# Fitting an antibody to a NifU family Fe-S cluster assembly protein

This site mixes positively charged side chains with nonpolar ones, spread over helices and loops. A binder must cover the greasy surfaces without stranding nearby charges away from water. The target is a SUF system NifU family Fe-S cluster assembly protein from Microbacteriaceae, and the binder is an antibody Fv. Every structure and binding outcome here comes from computation, not experiment.

Target sequence: MSGLDDLYRELILDHSRDPQGKGDPSAEAHSHHELNPSCGDEITMGATVDESGEIASLHWEGQGCSISMASASVMSDLLAGATRDDALARIDEFREMLRSRGSIEPSERLEDAAAFQGVAKYVMRIKCAMLGWVALEACLKESAAA

Starting antibody: VH: EVQLEQSGAELMKPGASVKISCKATGYKIINYNMEWIKQRPGHSLEWIGEIFPPVGETYYNEKVKGKVTFTADASSNTAYMQLSSLTSEDSAVYYCARSDYDDDYWGQGTTLTVSS VL: DIELTQSPATLSVTPGDSVSLSCRASQSVDDYLHWYQQKSHESPRLLIKYATTLESGIPSRFSGSGSGTDFTLSINSVETEDFGVYFCQQEDNFPYTFGGGTKLDIK

Predicted complex (target, then binder):
């Protein structure tokens, strides 16, 4: 609770202040907009997957609470350069961690994204944390169909 | 043992402001949400909003925007709700609550009476 | 705002009866619906969380069912301590909202 909660807070605030991957998504091959209708947070995600199946570039923009913005930033750091299949698998792992409402030990493959486990007991904050990940998932699935 | 102890009953005149406190013991309030709920006599419960100190976020029900302000003070481990420009419609019992998937704790309630 | 409609408004029963209380949401709230009991001059007490999960310390005669828009709180063999007002609450969308309540009364 004490020291661990402080580390989660600092990570989230640092990423919200200096977000990774934030930029113009319209130049990417696939772009998807996601809105959290409950509170109005929104993210537009853009991703380009190269011929080897790796995420060559990823950019997003949006507005919302610190959790939405920090989660998109942490995801960008984690998944930049990952293969499409590996990224989709990690998105599923992140979703599972949050939907367990804190009862499942997060996969080591989530790295800094495990910090969001602490918000999983709040339904609204789960929606915030997932926003960018769902947007990227849509981009990656579209790239596979193309 | 987690407890939420609210400040005592308030009798106020229209147009005044009041600050209701919610002191927590058994945990640090800066690590958890705090919700505020209103209940007028003979009515259901009405969610006023929440403060989420871990990332400094607040959300207010649109119906009370501009009337209510939430704060939390880590040194005293106390959350506050300030109501301004009081009217008779603000007469109610007000609760603070910490509620998440694991835990649900409620304060004992603070009765606010606004009369001229 | 998501409207929660509870029925009946009042339910009169004899101890030992089994009852069901209804809560209907104006749009899907998935399973983000909770049931509270409130007795006179007391704070609400959580009974059922996330539609079906019994809160720790609550008697097993209480159970919850439903998802989406239709939810039910069931009490098997009502006891005198169960009389009071029951509220449903959704936690799917801000603002969180409560139903109008069902008063469980002695017949």
């Amino acid at each position: 609770m004490s020291g661990l909660d402080d580390l989660y807070r600092e990570l989230i605030l640092d990423h919200s202040r200096d977000p990774q991957g934030k930029g113009d998504p319209s130049a990417e091959a696939h772009s998807h907009h996601e809105l959290n209708p409950s509170c109005g947070d929104e993210i537009t995600m853009g991703a380009t997957v190269d011929e080897s199946g790796e995420i060559a570039s990823l950019h997003w923009e949006g507005q919302g609470c610190s959790i939405s913005m920090a989660s998109a930033s942490v995801m960008s750091d984690l998944l930049a350069g990952a293969t499409r299949d590996d990224a989709l698998a990690r998105i599923d792992e992140f979703r599972e961690m949050l939907r367990s409402r804190g009862s499942i030990e997060p996969s080591e493959r989530l790295e800094d994204a495990a910090a969001f486990q602490g918000v999983a007991k709040y339904v609204m904050r789960i929606k915030c944390a997932m926003l960018g990940w769902v947007a990227l998932e849509a981009c990656l699935k579209e790239s596979a169909a193309a | 043992e987690v407890q939420l102890e609210q400040s005592g009953a308030e009798l106020m005149k229209p147009g005044a402001s009041v600050k209701i406190s919610c002191k927590a013991t058994g945990y640090k309030i800066i690590n958890y949400n705090m919700e505020w709920i209103k209940q007028r006599p003979g009515h259901s419960l009405e969610w006023i909003g929440e403060i989420f100190p871990p990332v400094g976020e607040t959300y207010y029900n649109e119906k009370v925007k501009g009337k209510v302000t939430f704060t939390a003070d880590a040194s005293s481990n106390t959350a506050y709700m300030q109501l301004s420009s009081l009217t008779s419609e603000d007469s109610a019992v007000y609760y603070c609550a910490r509620s998440d998937y694991d835990d649900d704790y409620w304060g004992q309630g603070t009765t606010l009476t606004v009369s001229s | 705002d998501i409207e929660l409609t509870q029925s009946p408004a009042t339910l009169s029963v004899t101890p030992g009866d089994s009852v069901s209380l209804s809560c209907r949401a104006s749009q899907s709230v998935d399973d983000y619906l909770h049931w509270y009991q409130q007795k006179s001059h007391e704070s609400p007490r959580l009974l059922i969380k996330y539609a079906t999960t019994l809160e720790s310390g609550i008697p097993s005669r209480f159970s919850g069912s439903g998802s989406g828009t239709d939810f039910t709180l069931s009490i098997n063999s009502v006891e005198t301590e169960d009389f009071g007002v029951y509220f449903c609450q959704q936690e799917d969308n801000f603002p969180y909202t409560f139903g109008g309540g069902t008063k469980l009364d002695i017949k």

H: and L: mark the antibody's heavy and light chains, each numbered sequentially; unprefixed residues belong to the target. Each mutant is built from and compared with the template, the best design so far.

## Mutant 1: CDR-H1 and CDR-H2

Combining H:Asn31 to His with H:Phe52 to Leu likely disfavors complex formation. The histidine reaches further than asparagine, packing against Leu4 and Asp5 and hydrogen bonding to Asp6 and the Leu4 backbone. The leucine keeps Arg125 and finds Ile67, but gives up the phenylalanine's contact with Tyr122. Losing that aromatic pairing may outweigh the gains, though neither substitution is tested alone.

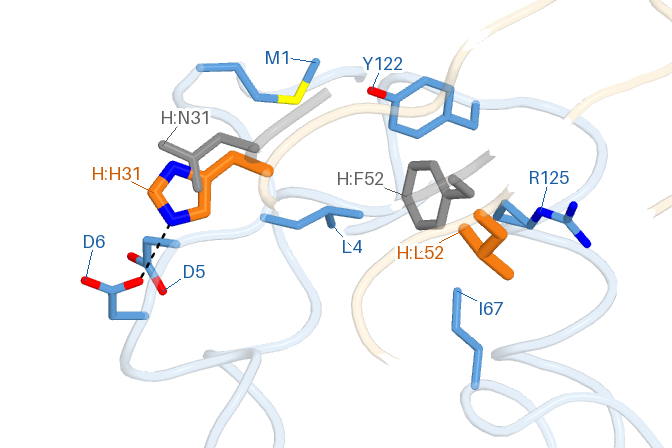
H:Asn31 to His and H:Phe52 to Leu near Leu4, Asp6, Tyr122 and Arg125, with old side chains gray, new ones orange and target residues blue. Only one of the repeated predictions is pictured each time, with dashes for its possible hydrogen bonds; a bond that most other predictions lack is treated as absent in the text.

## Mutant 2: CDR-H1

In the computational screen, H:Lys28 to Ser with H:Tyr32 to Leu is predicted to weaken binding. Neither residue at H:28 holds a steady contact. H:Tyr32 only grazes Met1, Lys121 and Tyr122, whereas leucine settles against Tyr122. Elsewhere, H:Val55 loses Ile67. These contacts offer no clear explanation, and the template stays.

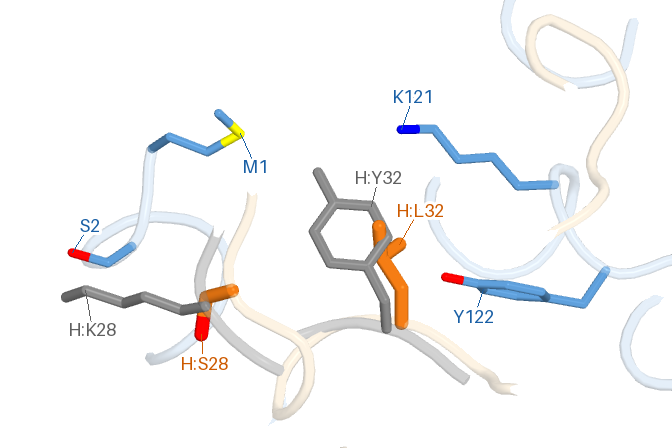
H:Tyr32 to Leu and H:Lys28 to Ser, shown with Met1, Lys121 and Tyr122.

## Mutant 3: CDR-H2

The mutant with H:Phe52 to Arg and H:Pro54 to Lys is predicted to be a much weaker binder than the template. No reliable pose emerges, so its contacts are unknown. In the template, H:Phe52 lies against Tyr122 and Arg125, and H:Pro54 brushes Arg9. Placing positive charges beside those arginines plausibly causes repulsion.

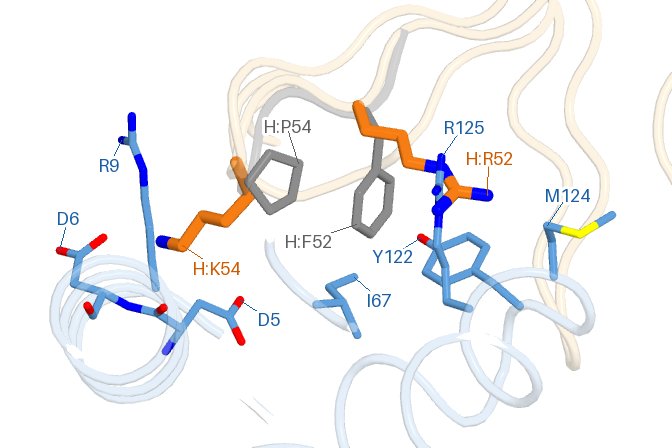
H:Phe52 to Arg and H:Pro54 to Lys, laid onto the template's pose near Arg9, Tyr122 and Arg125.

## Mutant 4: CDR-L3

L:Asp92 to Leu seems, in the model, to hurt binding. The backbone still hydrogen bonds to Lys127, but its bond to Ser38 disappears, as does the aspartate's salt bridge with Lys127. Leucine cannot pair with a charge, so this lone substitution suggests that the carboxylate is useful.

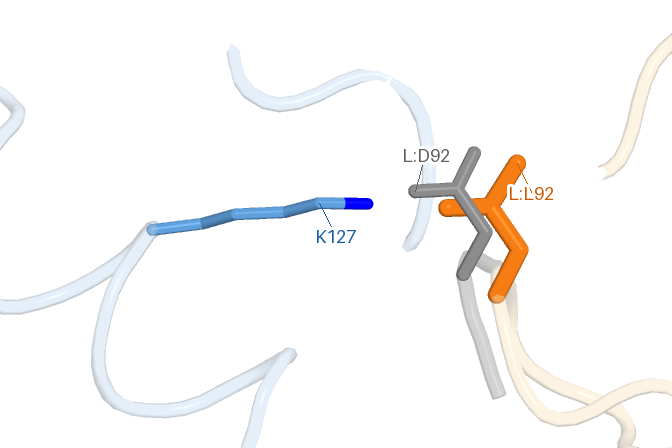
L:Asp92 to Leu beside Lys127.

## Mutant 5: CDR-H2 and CDR-L3

With H:Glu57 to Phe and L:Asp92 to Ser, predicted binding goes down. The glutamate touches Cys65 and hydrogen bonds to both the backbone and side chain of Ser66. Phenylalanine cannot accept those bonds and rests against Arg125 instead. Serine at L:92, like leucine, keeps only the backbone bond to Lys127. Either lost carboxylate could be responsible, and the starting design remains the template.

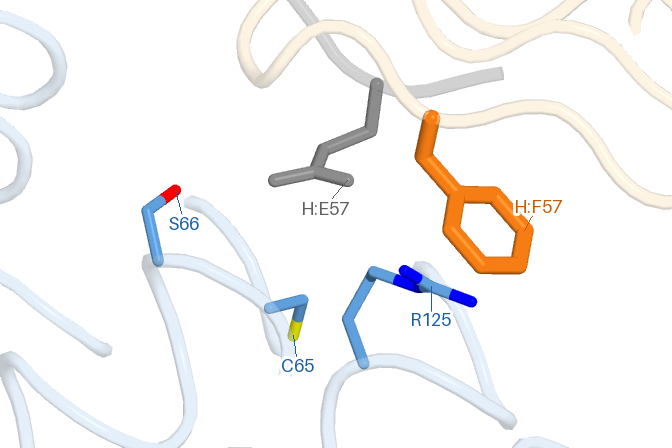
H:Glu57 to Phe, shown with Cys65, Ser66 and Arg125.

## Mutant 6: CDR-H2 and CDR-L3

For the binder carrying H:Pro53 to Val and L:Asn93 to Thr, modelled association is favored over the template. Position H:53 makes no steady contact before or after. Threonine still touches Ser38 but drops the asparagine's hydrogen bond. Next door, L:Phe94 gains a backbone bond to Ser38 and contact with Cys39, while H:Ile30 meets Arg9.

The benefit may come from the loops settling differently. H:Val55 loses Ile67 here too, so that loss alone is a poor explanation for earlier setbacks. Both substitutions enter the template.

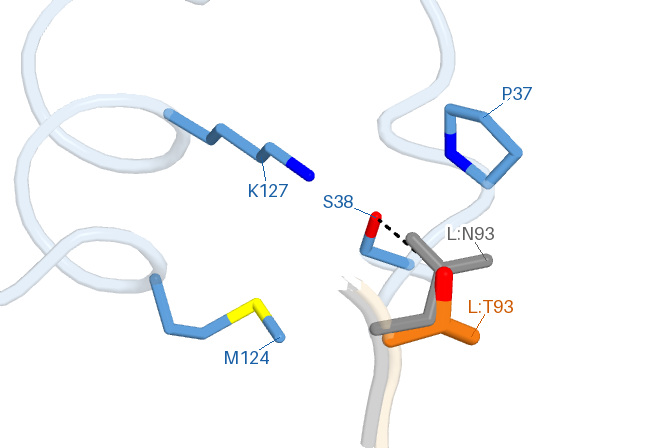
L:Asn93 to Thr, shown with Pro37, Ser38, Met124 and Lys127.

## Mutant 7: CDR-H1 and CDR-H2

Pairing H:Asn31 to Ser with H:Val55 to Phe likely favors complex formation. In this template, valine reaches Leu13 and Ser66. The larger ring adds Leu4, Arg9, Ile12 and Ile67, covering a mostly nonpolar, largely helical patch.

Serine gives up the asparagine's hydrogen bond to Arg9, but keeps the backbone pairing with Leu4, bonds its hydroxyl to that backbone and touches Gly3. H:Tyr32 also bonds to the Gly3 backbone. Nonpolar burial and a better grip on the target's N-terminus may both contribute, and both substitutions are kept.

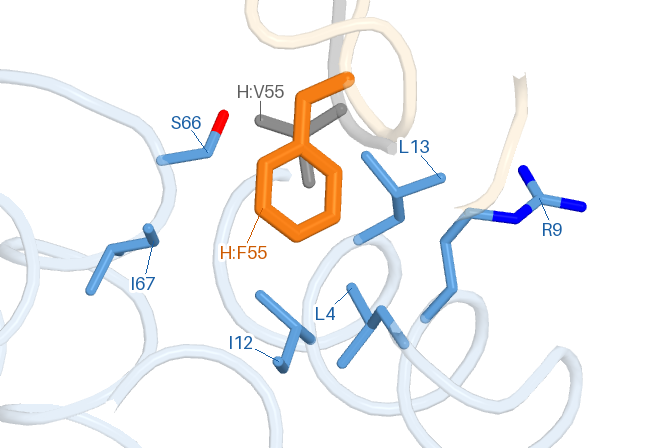
H:Val55 to Phe among Leu4, Arg9, Ile12, Leu13, Ser66 and Ile67.

## Mutant 8: CDR-L1 and CDR-L3

In the screen, L:Asp30 to Ser with L:Thr93 to Tyr is predicted to strengthen binding. Position L:30 has no steady contact in either form. Tyrosine extends the threonine's contact with Ser38 to Pro37, and aromatic rings often sit well against proline. Nearby, L:Glu91 meets Val123 and the L:Asp92 backbone regains Ser38. Broader packing may help, although removing the L:30 charge could matter too. Both are carried forward.

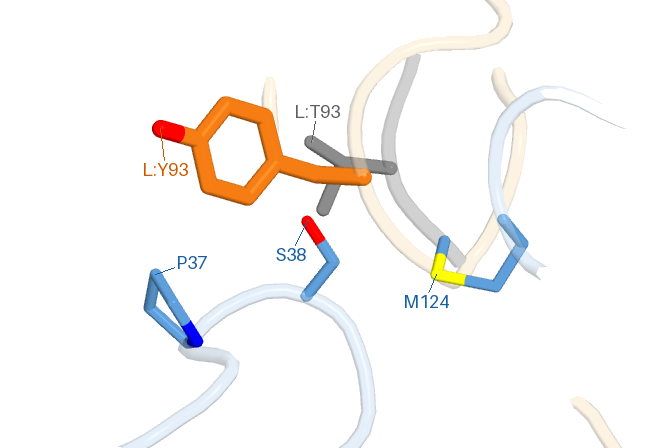
L:Thr93 to Tyr, shown with Pro37, Ser38 and Met124.

## Mutant 9: CDR-H1

The H:Asn33 to Gln mutant is computed to be a stronger binder than the template. Both residues lie against Tyr122 and hydrogen bond to it through their backbone, so the direct contacts do not explain the gain. Elsewhere, H:Ile30 meets Arg9 and H:Tyr59 meets Cys39, while CDR-L3 loses some contact with Ser38 and Cys39, and H:Arg98 approaches the like-charged Lys121. The longer side chain may subtly shift the fit. Glutamine joins the template.

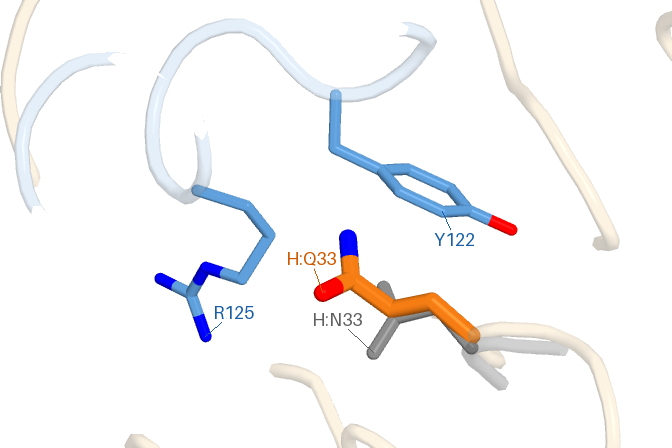
H:Asn33 to Gln beside Tyr122 and Arg125.

## Mutant 10: CDR-H1

H:Gln33 to Pro appears, by prediction, to hurt binding. Proline still touches Tyr122, but it has no backbone NH to donate, and the hydrogen bond disappears. H:Phe52 also loses Leu4 and Tyr122. The missing bond and the disturbed packing probably both cost something, so glutamine stays.

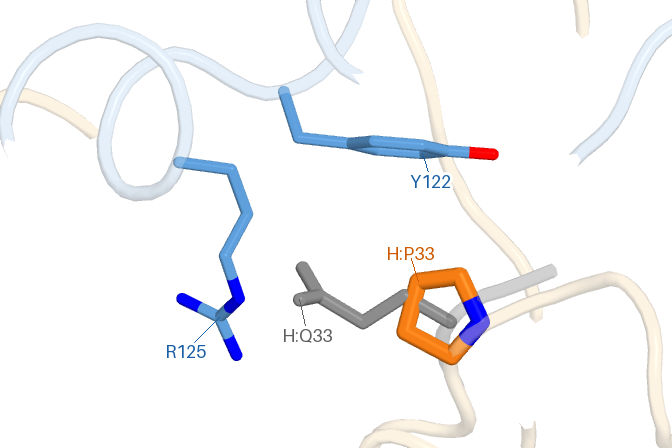
H:Gln33 to Pro beside Tyr122 and Arg125.

## Mutant 11: CDR-H1 and CDR-H2

With H:Ile30 to Asn and H:Phe55 to Leu, expected binding falls. Asparagine barely reaches Arg9, against which isoleucine packs. Leucine retains Ile12, Leu13 and Ile67 but not the ring's contacts with Leu4, Arg9 and Ser66. The H:Asp100 salt bridge to Lys121 also goes. Together with mutant 7, this suggests that the patch prefers a large side chain, though both comparisons involve a second substitution.

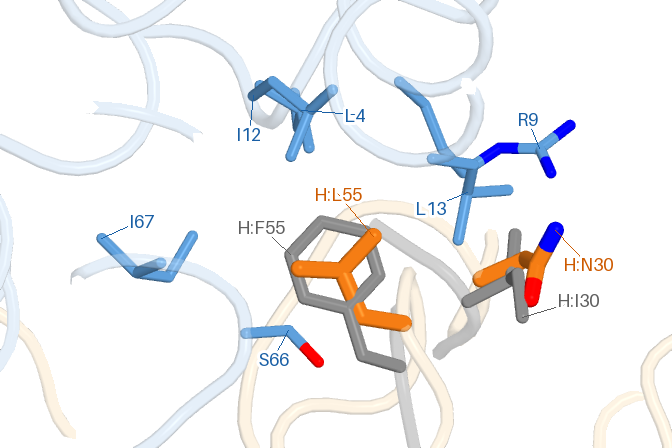
H:Phe55 to Leu and H:Ile30 to Asn, shown with Leu4, Arg9, Ile12, Leu13 and Ile67.

## Mutant 12: CDR-H2 and CDR-L3

For the binder carrying H:Pro54 to Ile and L:Phe94 to Asp, modelled association is strongly disfavored relative to the template. Isoleucine keeps the proline's contact with Arg9 but loses Leu4, and H:Ser31 lets go of Gly3 and Leu4. Aspartate retains a backbone bond to Ser38 without the ring's packing against Ser38 and Met124. Releasing the N-terminus and putting a charge beside methionine could each be costly.

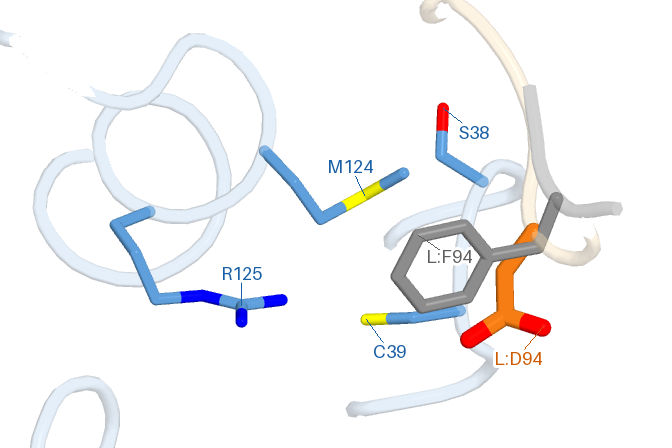
L:Phe94 to Asp, shown with Ser38, Cys39, Met124 and Arg125.

## Mutant 13: CDR-H3 and CDR-L3

Combining H:Ser99 to Tyr with L:Tyr96 to Phe likely disfavors complex formation. Despite its bulk, tyrosine at H:99 only skims Tyr122, as serine does. Without its hydroxyl, the L:96 ring goes from packing against Met124 to scarcely meeting it, and L:Glu91 loses Val123. A looser fit around these target residues is a plausible cause.

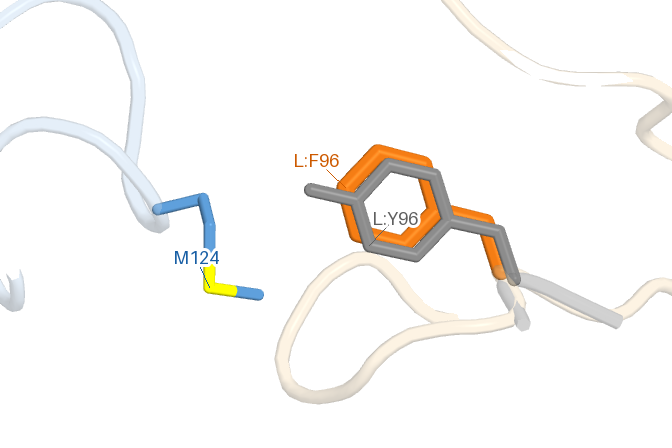
L:Tyr96 to Phe beside Met124.

## Mutant 14: CDR-H1 and CDR-L3

In the screen, H:Gln33 to Tyr with L:Phe94 to Glu is predicted to weaken binding greatly. Tyrosine packs against Tyr122 and Arg125 and hydrogen bonds to the latter, but the backbone bond to Tyr122 is lost. Glutamate keeps Met124 and the Ser38 backbone bond, loses packing on Ser38, and forms a salt bridge with Arg125.

Meanwhile, H:Phe52 loses both Tyr122 and Arg125, perhaps crowded out. New polar contacts need not repay lost aromatic packing, especially when a charge must shed water to make them.

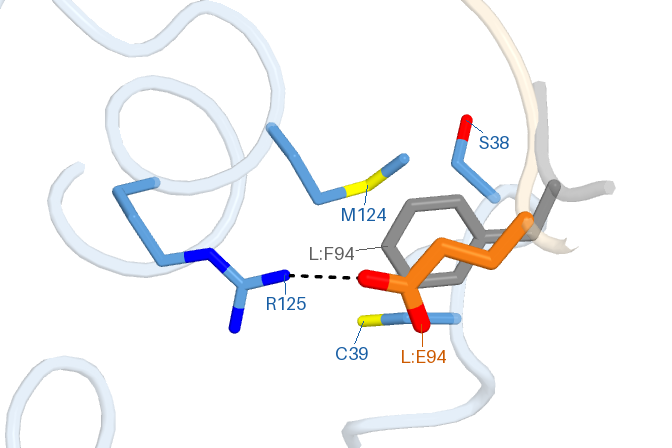
L:Phe94 to Glu, shown with Ser38, Cys39, Met124 and Arg125.

## Mutant 15: CDR-H2 and CDR-H3

The mutant with H:Glu57 to Gln and H:Asp100 to Phe is predicted to be a far weaker binder than the template. Glutamine keeps Cys65 but loses the hydrogen bonds to Ser66, despite its similar shape. Phenylalanine makes no steady contact, whereas aspartate packs against Lys121 and Tyr122 and pairs with the lysine's charge. H:Asp103 picks up a salt bridge to Lys121, apparently without compensating. Either lost carboxylate may be to blame.

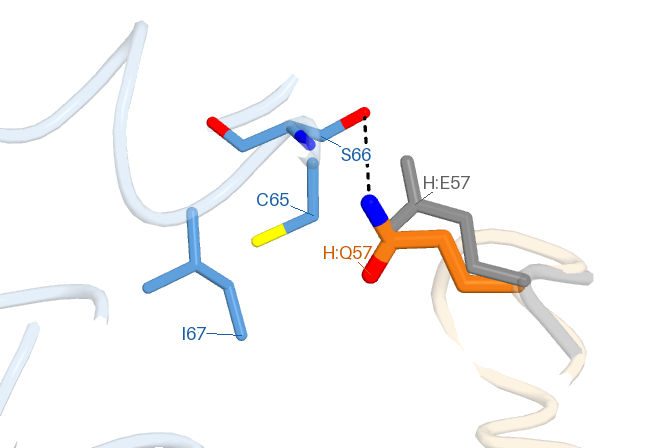
H:Glu57 to Gln, shown with Cys65, Ser66 and Ile67.

## The best design

Mutant 9 is the best overall, with a confidently modelled interface and far better predicted binding than the start. It carries H:Asn31 to Ser, H:Asn33 to Gln, H:Pro53 to Val, H:Val55 to Phe, L:Asp30 to Ser and L:Asn93 to Tyr.

Final antibody: VH: EVQLEQSGAELMKPGASVKISCKATGYKIISYQMEWIKQRPGHSLEWIGEIFVPFGETYYNEKVKGKVTFTADASSNTAYMQLSSLTSEDSAVYYCARSDYDDDYWGQGTTLTVSS VL: DIELTQSPATLSVTPGDSVSLSCRASQSVSDYLHWYQQKSHESPRLLIKYATTLESGIPSRFSGSGSGTDFTLSINSVETEDFGVYFCQQEDYFPYTFGGGTKLDIK

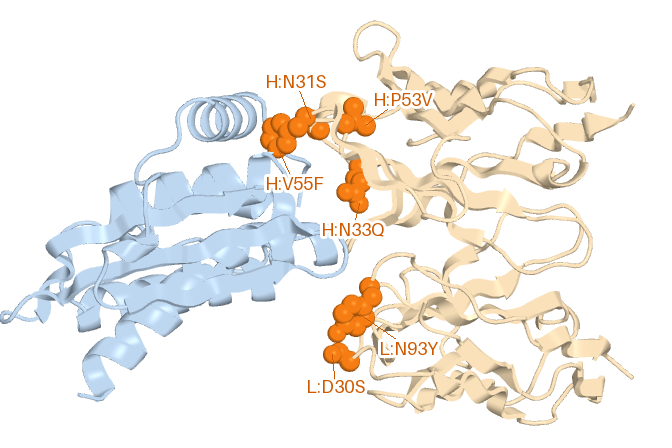
The whole final complex, with the target pale blue, the binder pale orange and side chains that differ from the start as orange spheres.

## What this target wants

The predictions favor aromatic cover for the nonpolar surfaces: H:Phe55 over Ile12, Leu13 and Ile67, H:Phe52 against Tyr122 and Arg125, and L:Phe94 and L:Tyr96 on Met124. They also favor carboxylates with specific partners: L:Asp92 with Lys127, H:Asp100 with Lys121 and H:Glu57 with Ser66. H:Glu50 pairs with Arg125 but is never varied.

Around the target's N-terminus, the favored design uses a small polar H:Ser31 and nonpolar H:Ile30 and H:Pro54. At H:33, it uses glutamine and preserves the backbone bond to Tyr122.

The predictions argue against positive charges at H:52 and H:54, acids at L:94, proline at H:33, smaller replacements for the interface rings and removal of the paired carboxylates. Only the preferences at L:92 and H:33 rest on single substitutions; the others are inferred from paired changes and are less certain.